User: My target is a BlaI/MecI/CopY family transcriptional regulator from Eubacteriales. Where does my nanobody sit on it?

Target: MNNKLSPTEYQFMEIIWEHPDGVSSFDIYNQFSQSLSAKSTILSRIVKKGYARCEHKGKQVYYYANLTKRDYEKLIIQEDIKQKMGFNSFQKLFAAFCGKKGLTENQANQLRKLIEEMEDDE

Starting nanobody: QVQLVESGGGLVQPGGSLRLSCVASGFTIGGSLMNWFRQAPGKEREFVAGVFVEFGRTYYADSVKGRFTVSRDDAKNTVYLQMNSLKPEDTGVYYCKRTDIFSGDILWGQGTQVTVSS

Predicted starting complex, target first:
């Protein structure tokens, strides 16, 4: 998956997720030590990747998440399962389960664990 | 071959409604963030609304929240923008943008004109 948040981008995105009603660029920047230009670039990358958006409100720029932290984590775990199990999404798991191929016991256990992890976050 | 085509724009009175369509060709929308942007003359494109198609998660700019609704039809590979209670401030060219959530590849449509005028 080429569109993952980098570790630094993830740290910035965590601040945005903590503020469901929006957070200013000033409030994000105050939590990090990079140069102003580096911080601006990090946020621009998050927006380009589609995980957040920005809106101007007066002199301030506010950031909002497009996906919840849980949505992002499900996406990452789904890719990990796809690579290990050869499935593309949860929607296809029922067809595989009922088809000739079926889920192995290991695949079924990994799916249960993943679902439990996603439920614990909400 | 890979493209987005917007349609459904037009002239409408304030308070009226329009439904825009964005038809995707050459890829399936299932792994996409599908966003609507608009651009008024002399202004930059601004975000309007979007959907993360995989999980059905929709999101809206504050200026359109409660008036606009994003939906999709996976069988037609299409995303819709239902625009209700239209205001003159909603006037502009509306663009569909696709971001592939896995690769990060971006695709823009050509736009459809929406004019809200008495």
């Amino acid at each position: 998956m080429n569109n993952k948040l980098s570790p630094t981008e993830y740290q910035f995105m965590e601040i945005i997720w903590e503020h469901p009603d929006g957070v200013s660029s000033f409030d994000i920047y105050n939590q990090f030590s990079q140069s102003l230009s580096a911080k601006s670039t990090i946020l621009s990358r998050i927006v380009k990747k589609g995980y957040a958006r920005c809106e101007h409100k007066g002199k301030q720029v506010y950031y909002y998440a497009n996906l919840t932290k849980r949505d992002y984590e499900k996406l990452i775990i789904q890719e990990d399962i796809k690579q290990k199990m050869g499935f593309n999404s949860f929607q296809k798991l029922f067809a595989a389960f009922c088809g000739k191929k079926g889920l192995t016991e290991n695949q079924a256990n990994q799916l249960r664990k993943l679902i439990e992890e996603m439920e614990d976050d909400e | 071959q890979v493209q987005l085509v917007e349609s459904g724009g037009g002239l409408v009175q304030p308070g009226g409604s329009l439904r825009l369509s964005c038809v995707a060709s050459g890829f399936t929308i299932g792994g996409s963030l599908m966003n609507w942007f608009r651009q008024a003359p002399g202004k930059e494109r601004e975000f309007v609304a979007g959907v993360f198609v995989e999980f059905g998660r929709t999101y809206y700019a504050d200026s359109v929240k409660g008036r606009f609704t994003v939906s999709r039809d996976d069988a037609k590979n299409t995303v819709y923008l239902q625009m209700n209670s239209l205001k003159p401030e909603d006037t502009g060219v509306y663009y569909c943008k696709r971001t592939d959530i896995f690769s990060g590849d971006i695709l823009w449509g050509q736009g459809t004109q929406v004019t809200v005028s008495s």

Advisor: The site spans the target's N-terminal M1 to N3, the stretch from K48 to K57, the loop around L67 and the helix carrying D71, L75 and Q78. All structures and binding effects here are computed, not measured. Each mutant is built on and compared with the reference, the best design so far.

User: Binder F55 rests on target D71, K74 and L75, R57 touches L67 and salt-bridges D71, and G104 grazes N3. True or false: F55->A, R57->K and G104->L would cost binding.

Advisor: True, predicted binding falls sharply. No reliable pose emerges, so the loss cannot be traced to one substitution.

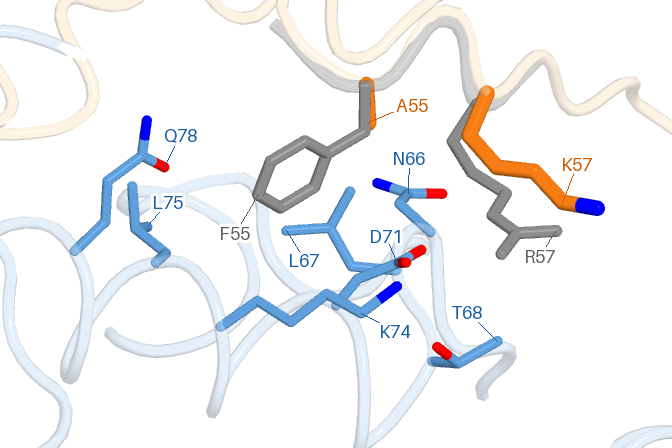
R57->K and F55->A overlaid on the earlier pose near target D71 and L75, with old side chains gray, new ones orange and target residues blue. Each close-up shows one of several predicted models, with close polar atoms joined by dashes; the text goes by what most predictions agree on, which may be fewer bonds.

User: Binder L33 touches target G50, I101 meets N3, Y51 and L75, and F102 contacts M1, L75 and E79 while pairing backbones with N2 and N3. Would L33->Q, I101->V and F102->Y help or hurt?

Advisor: Help, greatly, in the prediction, making this the reference. Q33 adds a hydrogen bond to the target's G50 backbone, V101 keeps only L75, and Y102 preserves the old contacts. The new bond may contribute, but its effect is not isolated.

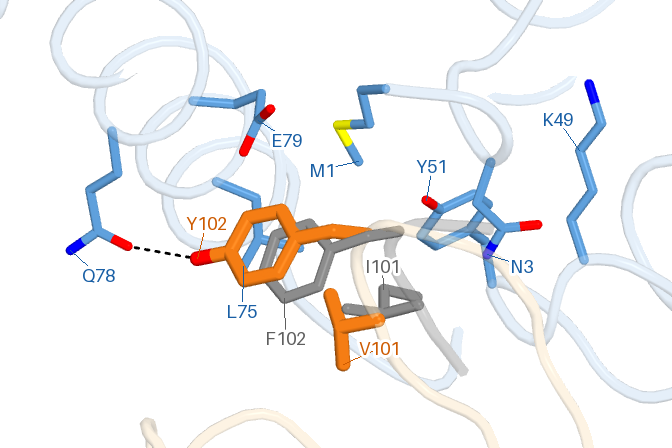
F102->Y and I101->V beside target M1, Y51, L75 and E79.

User: I need to at least match the reference. Binder R57 pairs with target D71, V101 touches L75, and G104 skims N3. Does R57->Y, V101->F and G104->K clear that bar?

Advisor: No, it is predicted to fall far short, with no dependable pose. Losing the salt bridge or crowding CDR3 could be responsible.

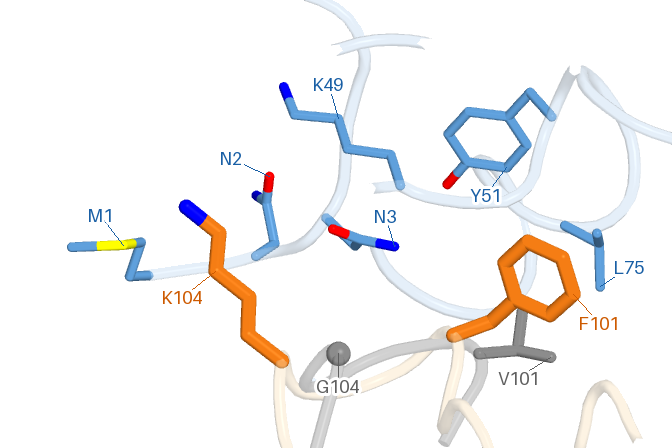
V101->F and G104->K near target N3, Y51 and L75.

User: True or false: R57->S and G104->Y, at those same binder positions facing target D71 and N3, would weaken binding.

Advisor: True, the computed loss is large. S57 hydrogen-bonds to target D71, and Y104 to N3 and Y51, but Y102 loses its backbone bond to N3. The new bonds apparently cannot replace that pairing and the salt bridge.

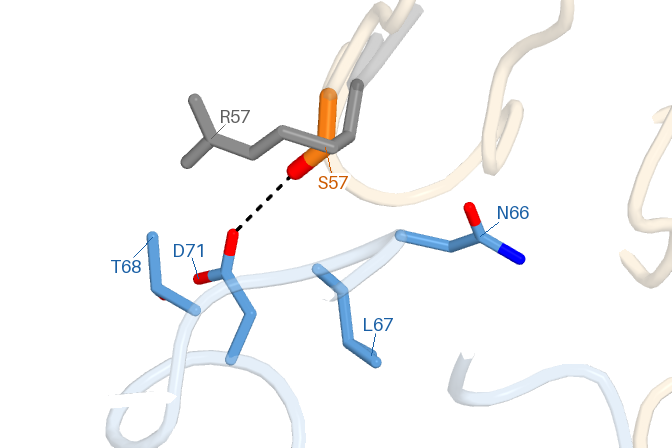
R57->S beside target L67 and D71.

User: Binder E54 hydrogen-bonds to target Q78, Y102 lies against the N-terminus and helix, and S103 brushes N2 and N3. Would E54->R, Y102->F and S103->T help or hurt?

Advisor: Hurt, as modelled. R54 still reaches target Q78 but sits near K82, suggesting charge repulsion. F102 lacks the contacts with target M1 and N2, and F55 leaves K74.

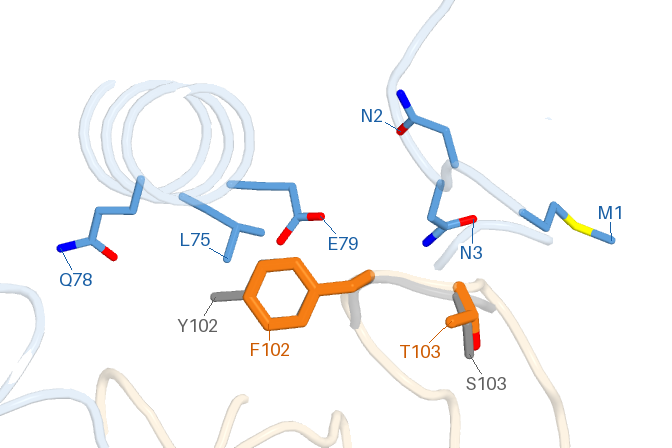
Y102->F and S103->T near target N2, N3 and E79.

User: Binder D100 only grazes target N3, while Y102 bonds to both N2 and N3. Does D100->E with Y102->P match the reference?

Advisor: No, expected binding is far weaker. E100 finds no stable partner, and P102 loses target N2 and L75. Proline lacks an amide hydrogen and restricts the backbone, which may suit this loop poorly.

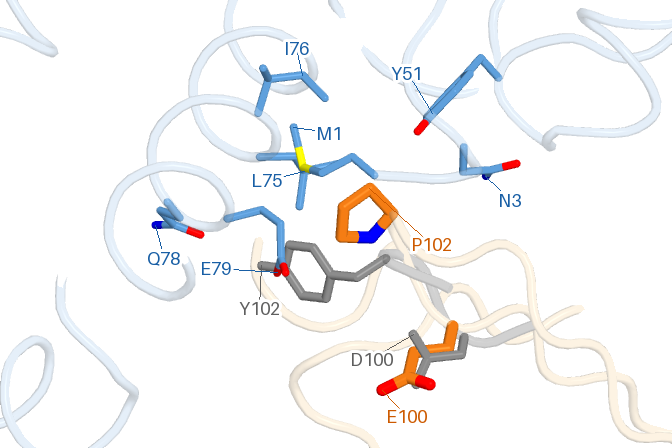
Y102->P and D100->E near target M1, N3 and E79.

User: Binder Q33 bonds to target G50, R57 to D71, and Y102 to the N-terminus. True or false: Q33->H, R57->E and Y102->F would cost binding.

Advisor: True, a heavy loss is predicted, and the placement is uncertain. Glutamate would plausibly repel target D71, which arginine attracts.

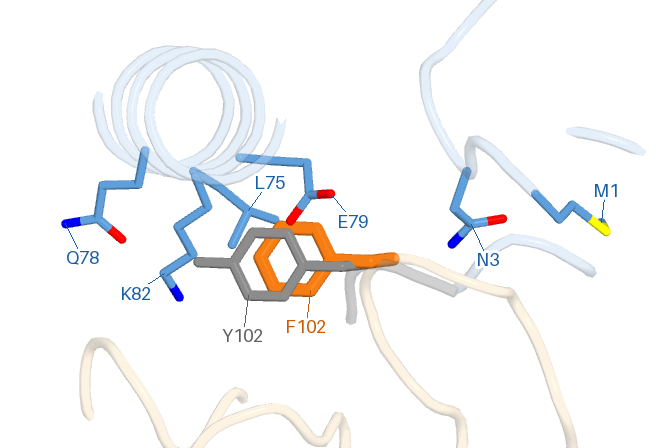
Y102->F beside target M1, L75 and E79.

User: Would Q33->Y and Y102->A help or hurt, given the old side chains' contacts with target G50 and with M1, L75 and E79, respectively?

Advisor: Hurt badly, by prediction. Without a trustworthy pose, I can only suspect that tyrosine is too bulky beside target G50.

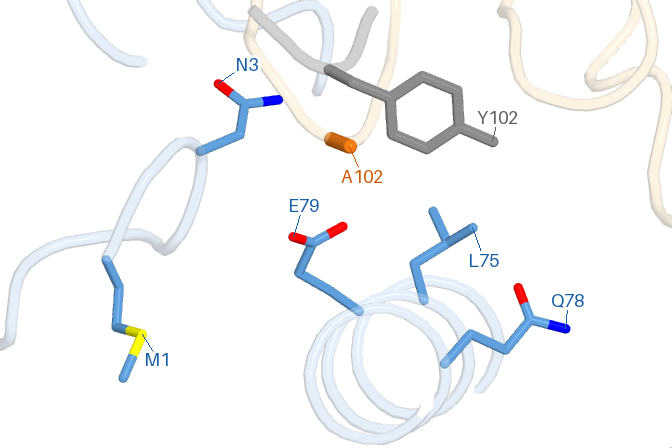
Y102->A near target M1, L75 and E79.

User: Binder F52 lies on target N66 and L67, and Y102 on M1, L75 and E79. Is F52->Y with Y102->P at least as good as the reference?

Advisor: No, its computed binding is weaker. Y52 adds a bond to the target's G50 backbone, while P102 keeps both backbone bonds but loses its packing. These mixed changes do not clearly explain the decline.

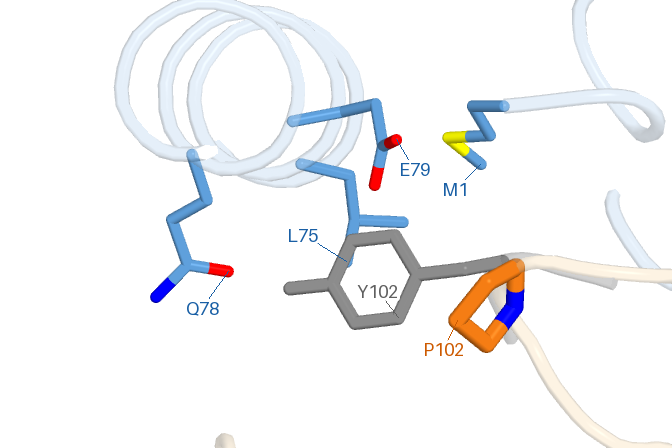
Y102->P beside target M1, L75 and E79.

User: Binder F52 and R57 share target L67, and Y59 leans on R53 and N66. True or false: F52->Y, R57->K and Y59->D would reduce binding.

Advisor: True, modelled binding drops steeply, with no convincing pose. Aspartate removes an aromatic surface, and lysine may not reproduce arginine's pairing with target D71.

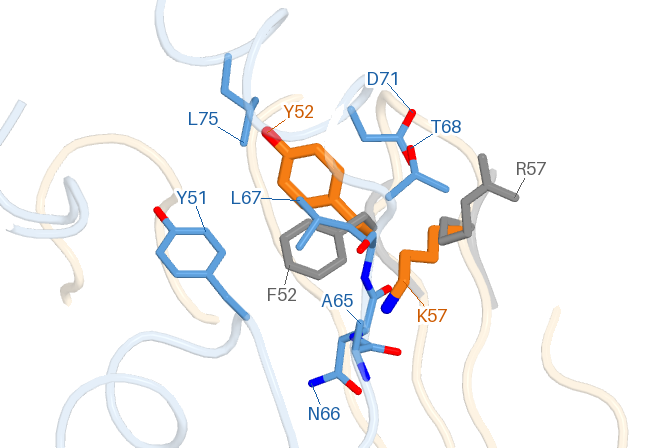
F52->Y and R57->K overlaid on the earlier pose near target N66, L67 and D71.

User: Binder T99 has no lasting contact, and Y102 covers target M1, L75 and E79. Would T99->Q and Y102->L help or hurt?

Advisor: Help, according to the prediction, and this becomes the reference. The longer Q99 hydrogen-bonds to the target's K48 backbone. L102 keeps target M1 and the bonds to N2 and N3, suggesting that the ring is dispensable.

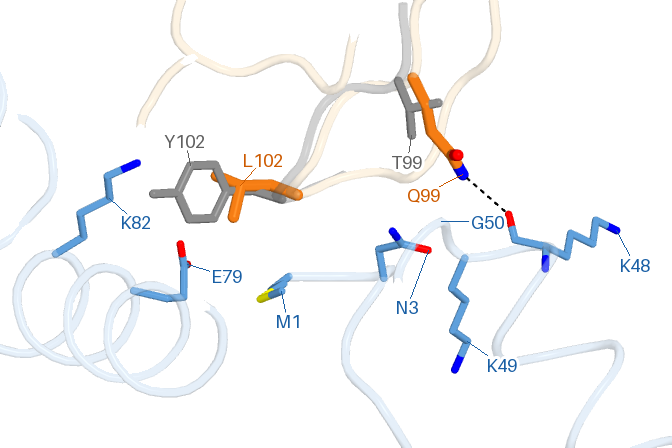
Y102->L and T99->Q near target M1, N3 and K48.

User: Binder F55 now rests on target D71 and L75, and G104 still skims N3. Does F55->H with G104->Y clear the new bar?

Advisor: No, it is predicted to miss widely, and no pose is secure. Histidine may be too polar for target L75, or tyrosine may disturb CDR3.

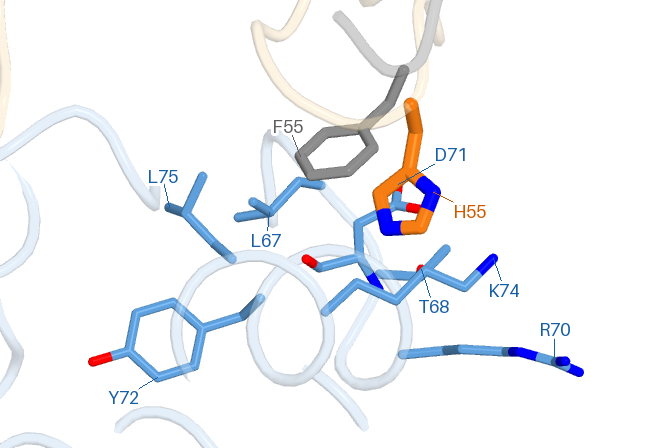
F55->H overlaid on the earlier pose near target D71 and L75.

User: Binder F52 touches target Y51, N66 and L67, F55 meets the helix, and Q99 bonds to K48. True or false: F52->I, F55->H and Q99->T would cost binding.

Advisor: True, the expected cost is large. The pose is unresolved, but threonine is probably too short to reach target K48, and both phenylalanine contacts are altered too.

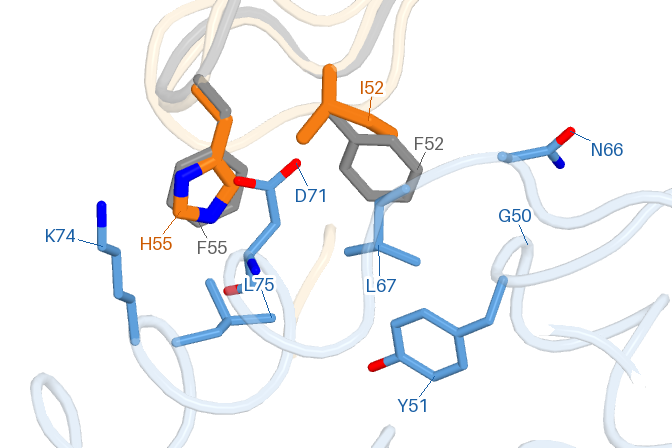
F55->H and F52->I overlaid on the earlier pose near target Y51, L67 and L75.

User: Binder E54 bonds to target Q78, F55 contacts D71 and L75, and L102 touches M1. Would E54->S, F55->L and L102->N help or hurt?

Advisor: Help: predicted binding improves, giving a new reference. S54 keeps target Q78, L55 fits against D71, K74 and L75, and N102 retains both backbone bonds. Binder F52 also gains target L75, and V101 gains E79, although Y59 leaves R53. A closer fit against the helix may explain the gain.

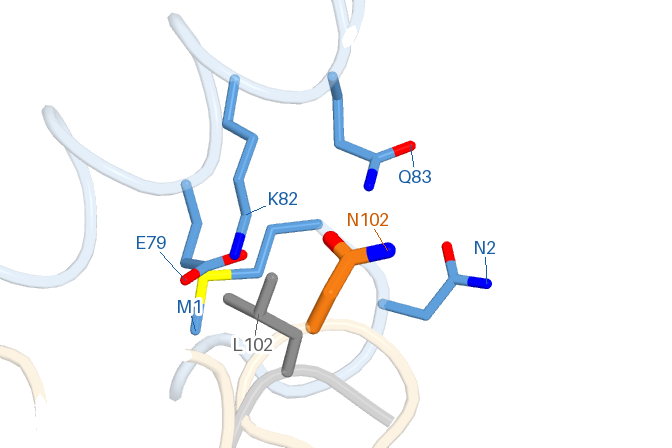
L102->N beside target M1, N2 and E79.

User: With binder L55 on that helix and Q99 bonded to target K48, does L55->F plus Q99->I measure up to the reference?

Advisor: No, it is computed to be far worse, without a settled pose. Earlier references tolerate F55, so suspicion falls on isoleucine, whose side chain cannot hydrogen-bond, though neither substitution is tested alone.

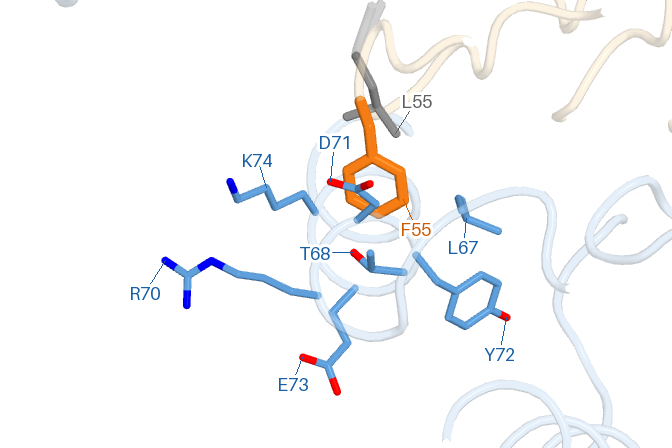
L55->F overlaid on the earlier pose near target D71 and K74.

User: Binder V101 touches target L75 and E79, and N102 pairs with N2 and N3. True or false: V101->L and N102->L would weaken binding.

Advisor: True, modelled binding declines. L101 keeps the same partners, while L102 gains target Q83 but loses N2. Since an earlier reference carries L102, extra bulk at 101 may be shifting the loop.

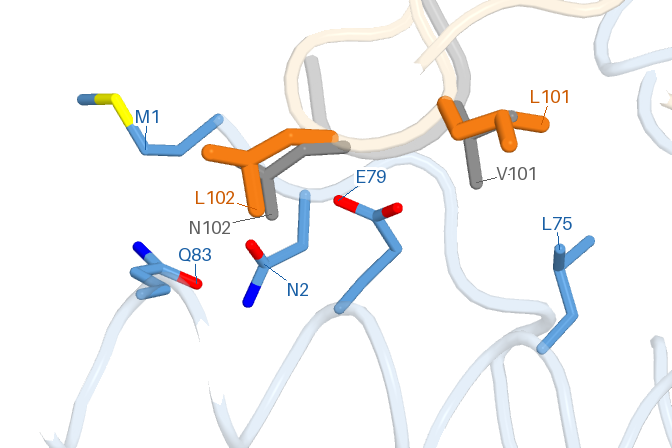
N102->L and V101->L near target N2, L75, E79 and Q83.

User: Binder S54 bonds to target Q78, R57 pairs with D71, and Y59 touches N66. Would S54->H, R57->Y and Y59->D help or hurt?

Advisor: Hurt severely, in the prediction. No credible pose remains, perhaps because CDR2 gives up its salt bridge and an aromatic contact together.

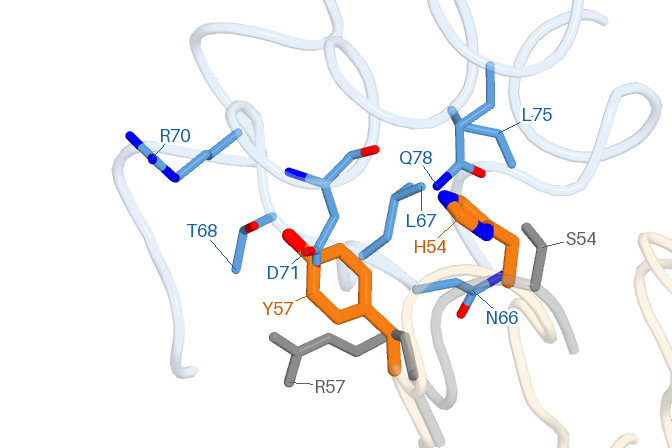
R57->Y and S54->H overlaid on the earlier pose near target D71 and Q78.

User: Binder S54 and V101 meet the target's helix at Q78, L75 and E79, and G104 brushes N3. Does S54->L, V101->G and G104->P clear the bar?

Advisor: No, it is predicted to fall far below, in a different pose. L54 has no steady partner, G101 only grazes the region around target V47, and P104 meets H56. Glycine and proline may reshape CDR3.

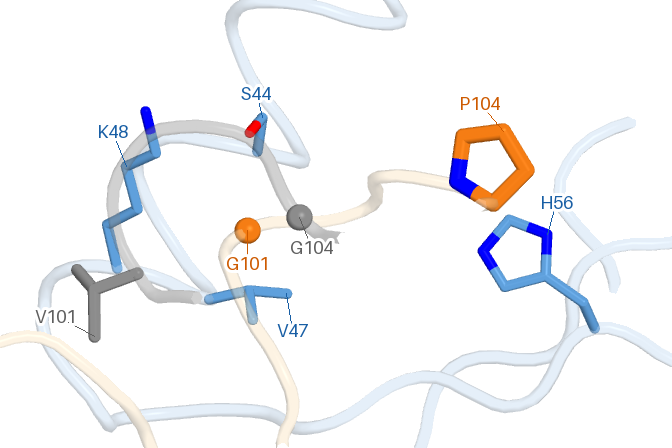
V101->G and G104->P near target V47, K48 and H56, with the old binder overlaid on the new pose.

User: Binder F52 contacts target Y51, N66, L67 and L75, and S54 bonds to Q78. True or false: F52->Y and S54->K would cost binding.

Advisor: True, computed binding falls greatly, with no reliable placement. Lysine may repel target K82, and the added hydroxyl may fit poorly.

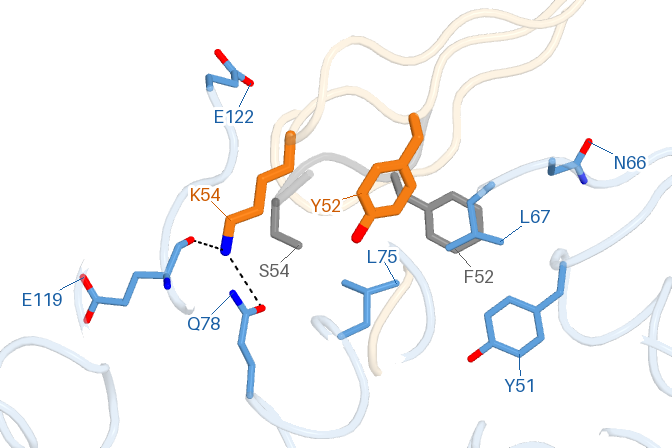
F52->Y and S54->K with target Y51, L67, L75 and Q78.

User: Which design is best overall?

Advisor: The one carrying L33->Q, E54->S, F55->L, T99->Q, I101->V and F102->N. It is predicted to bind far better than the start, with a confidently modelled interface.

Final nanobody: QVQLVESGGGLVQPGGSLRLSCVASGFTIGGSQMNWFRQAPGKEREFVAGVFVSLGRTYYADSVKGRFTVSRDDAKNTVYLQMNSLKPEDTGVYYCKRQDVNSGDILWGQGTQVTVSS

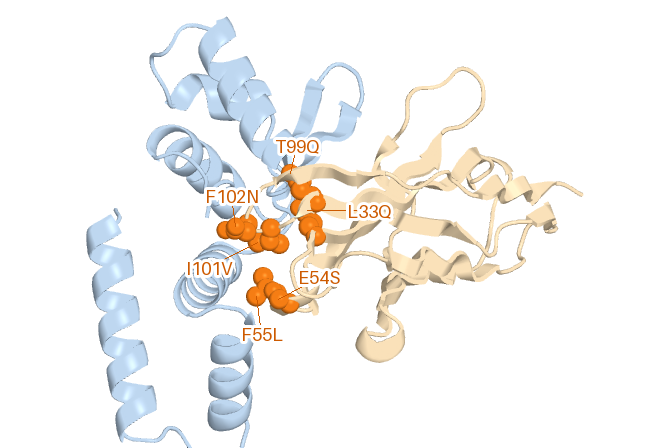
The final complex, with the target pale blue, the binder pale orange and side chains that differ from the start as orange spheres.

User: What does this target want from a binder?

Advisor: The predictions favor hydrophobic packing around target L75 from binder F52, L55 and a compact V101, with R57 salt-bridging target D71 and aromatic Y59 against N66. Neutral polar side chains supply hydrogen bonds: binder Q33 and Q99 to the target's G50 and K48 backbones, and S54 to Q78. Binder position 102 accepts several side chains, with its backbone paired to target N2 and N3 in every reference. In the framework, F47 and Y60 hold target R53, and D62 pairs with target K57.

On the binder, the predictions discourage replacing R57 or G104, and placing positive charge at 54, histidine at 55, aspartate at 59 or proline at 102. Each warning is an inference from mutants carrying several substitutions.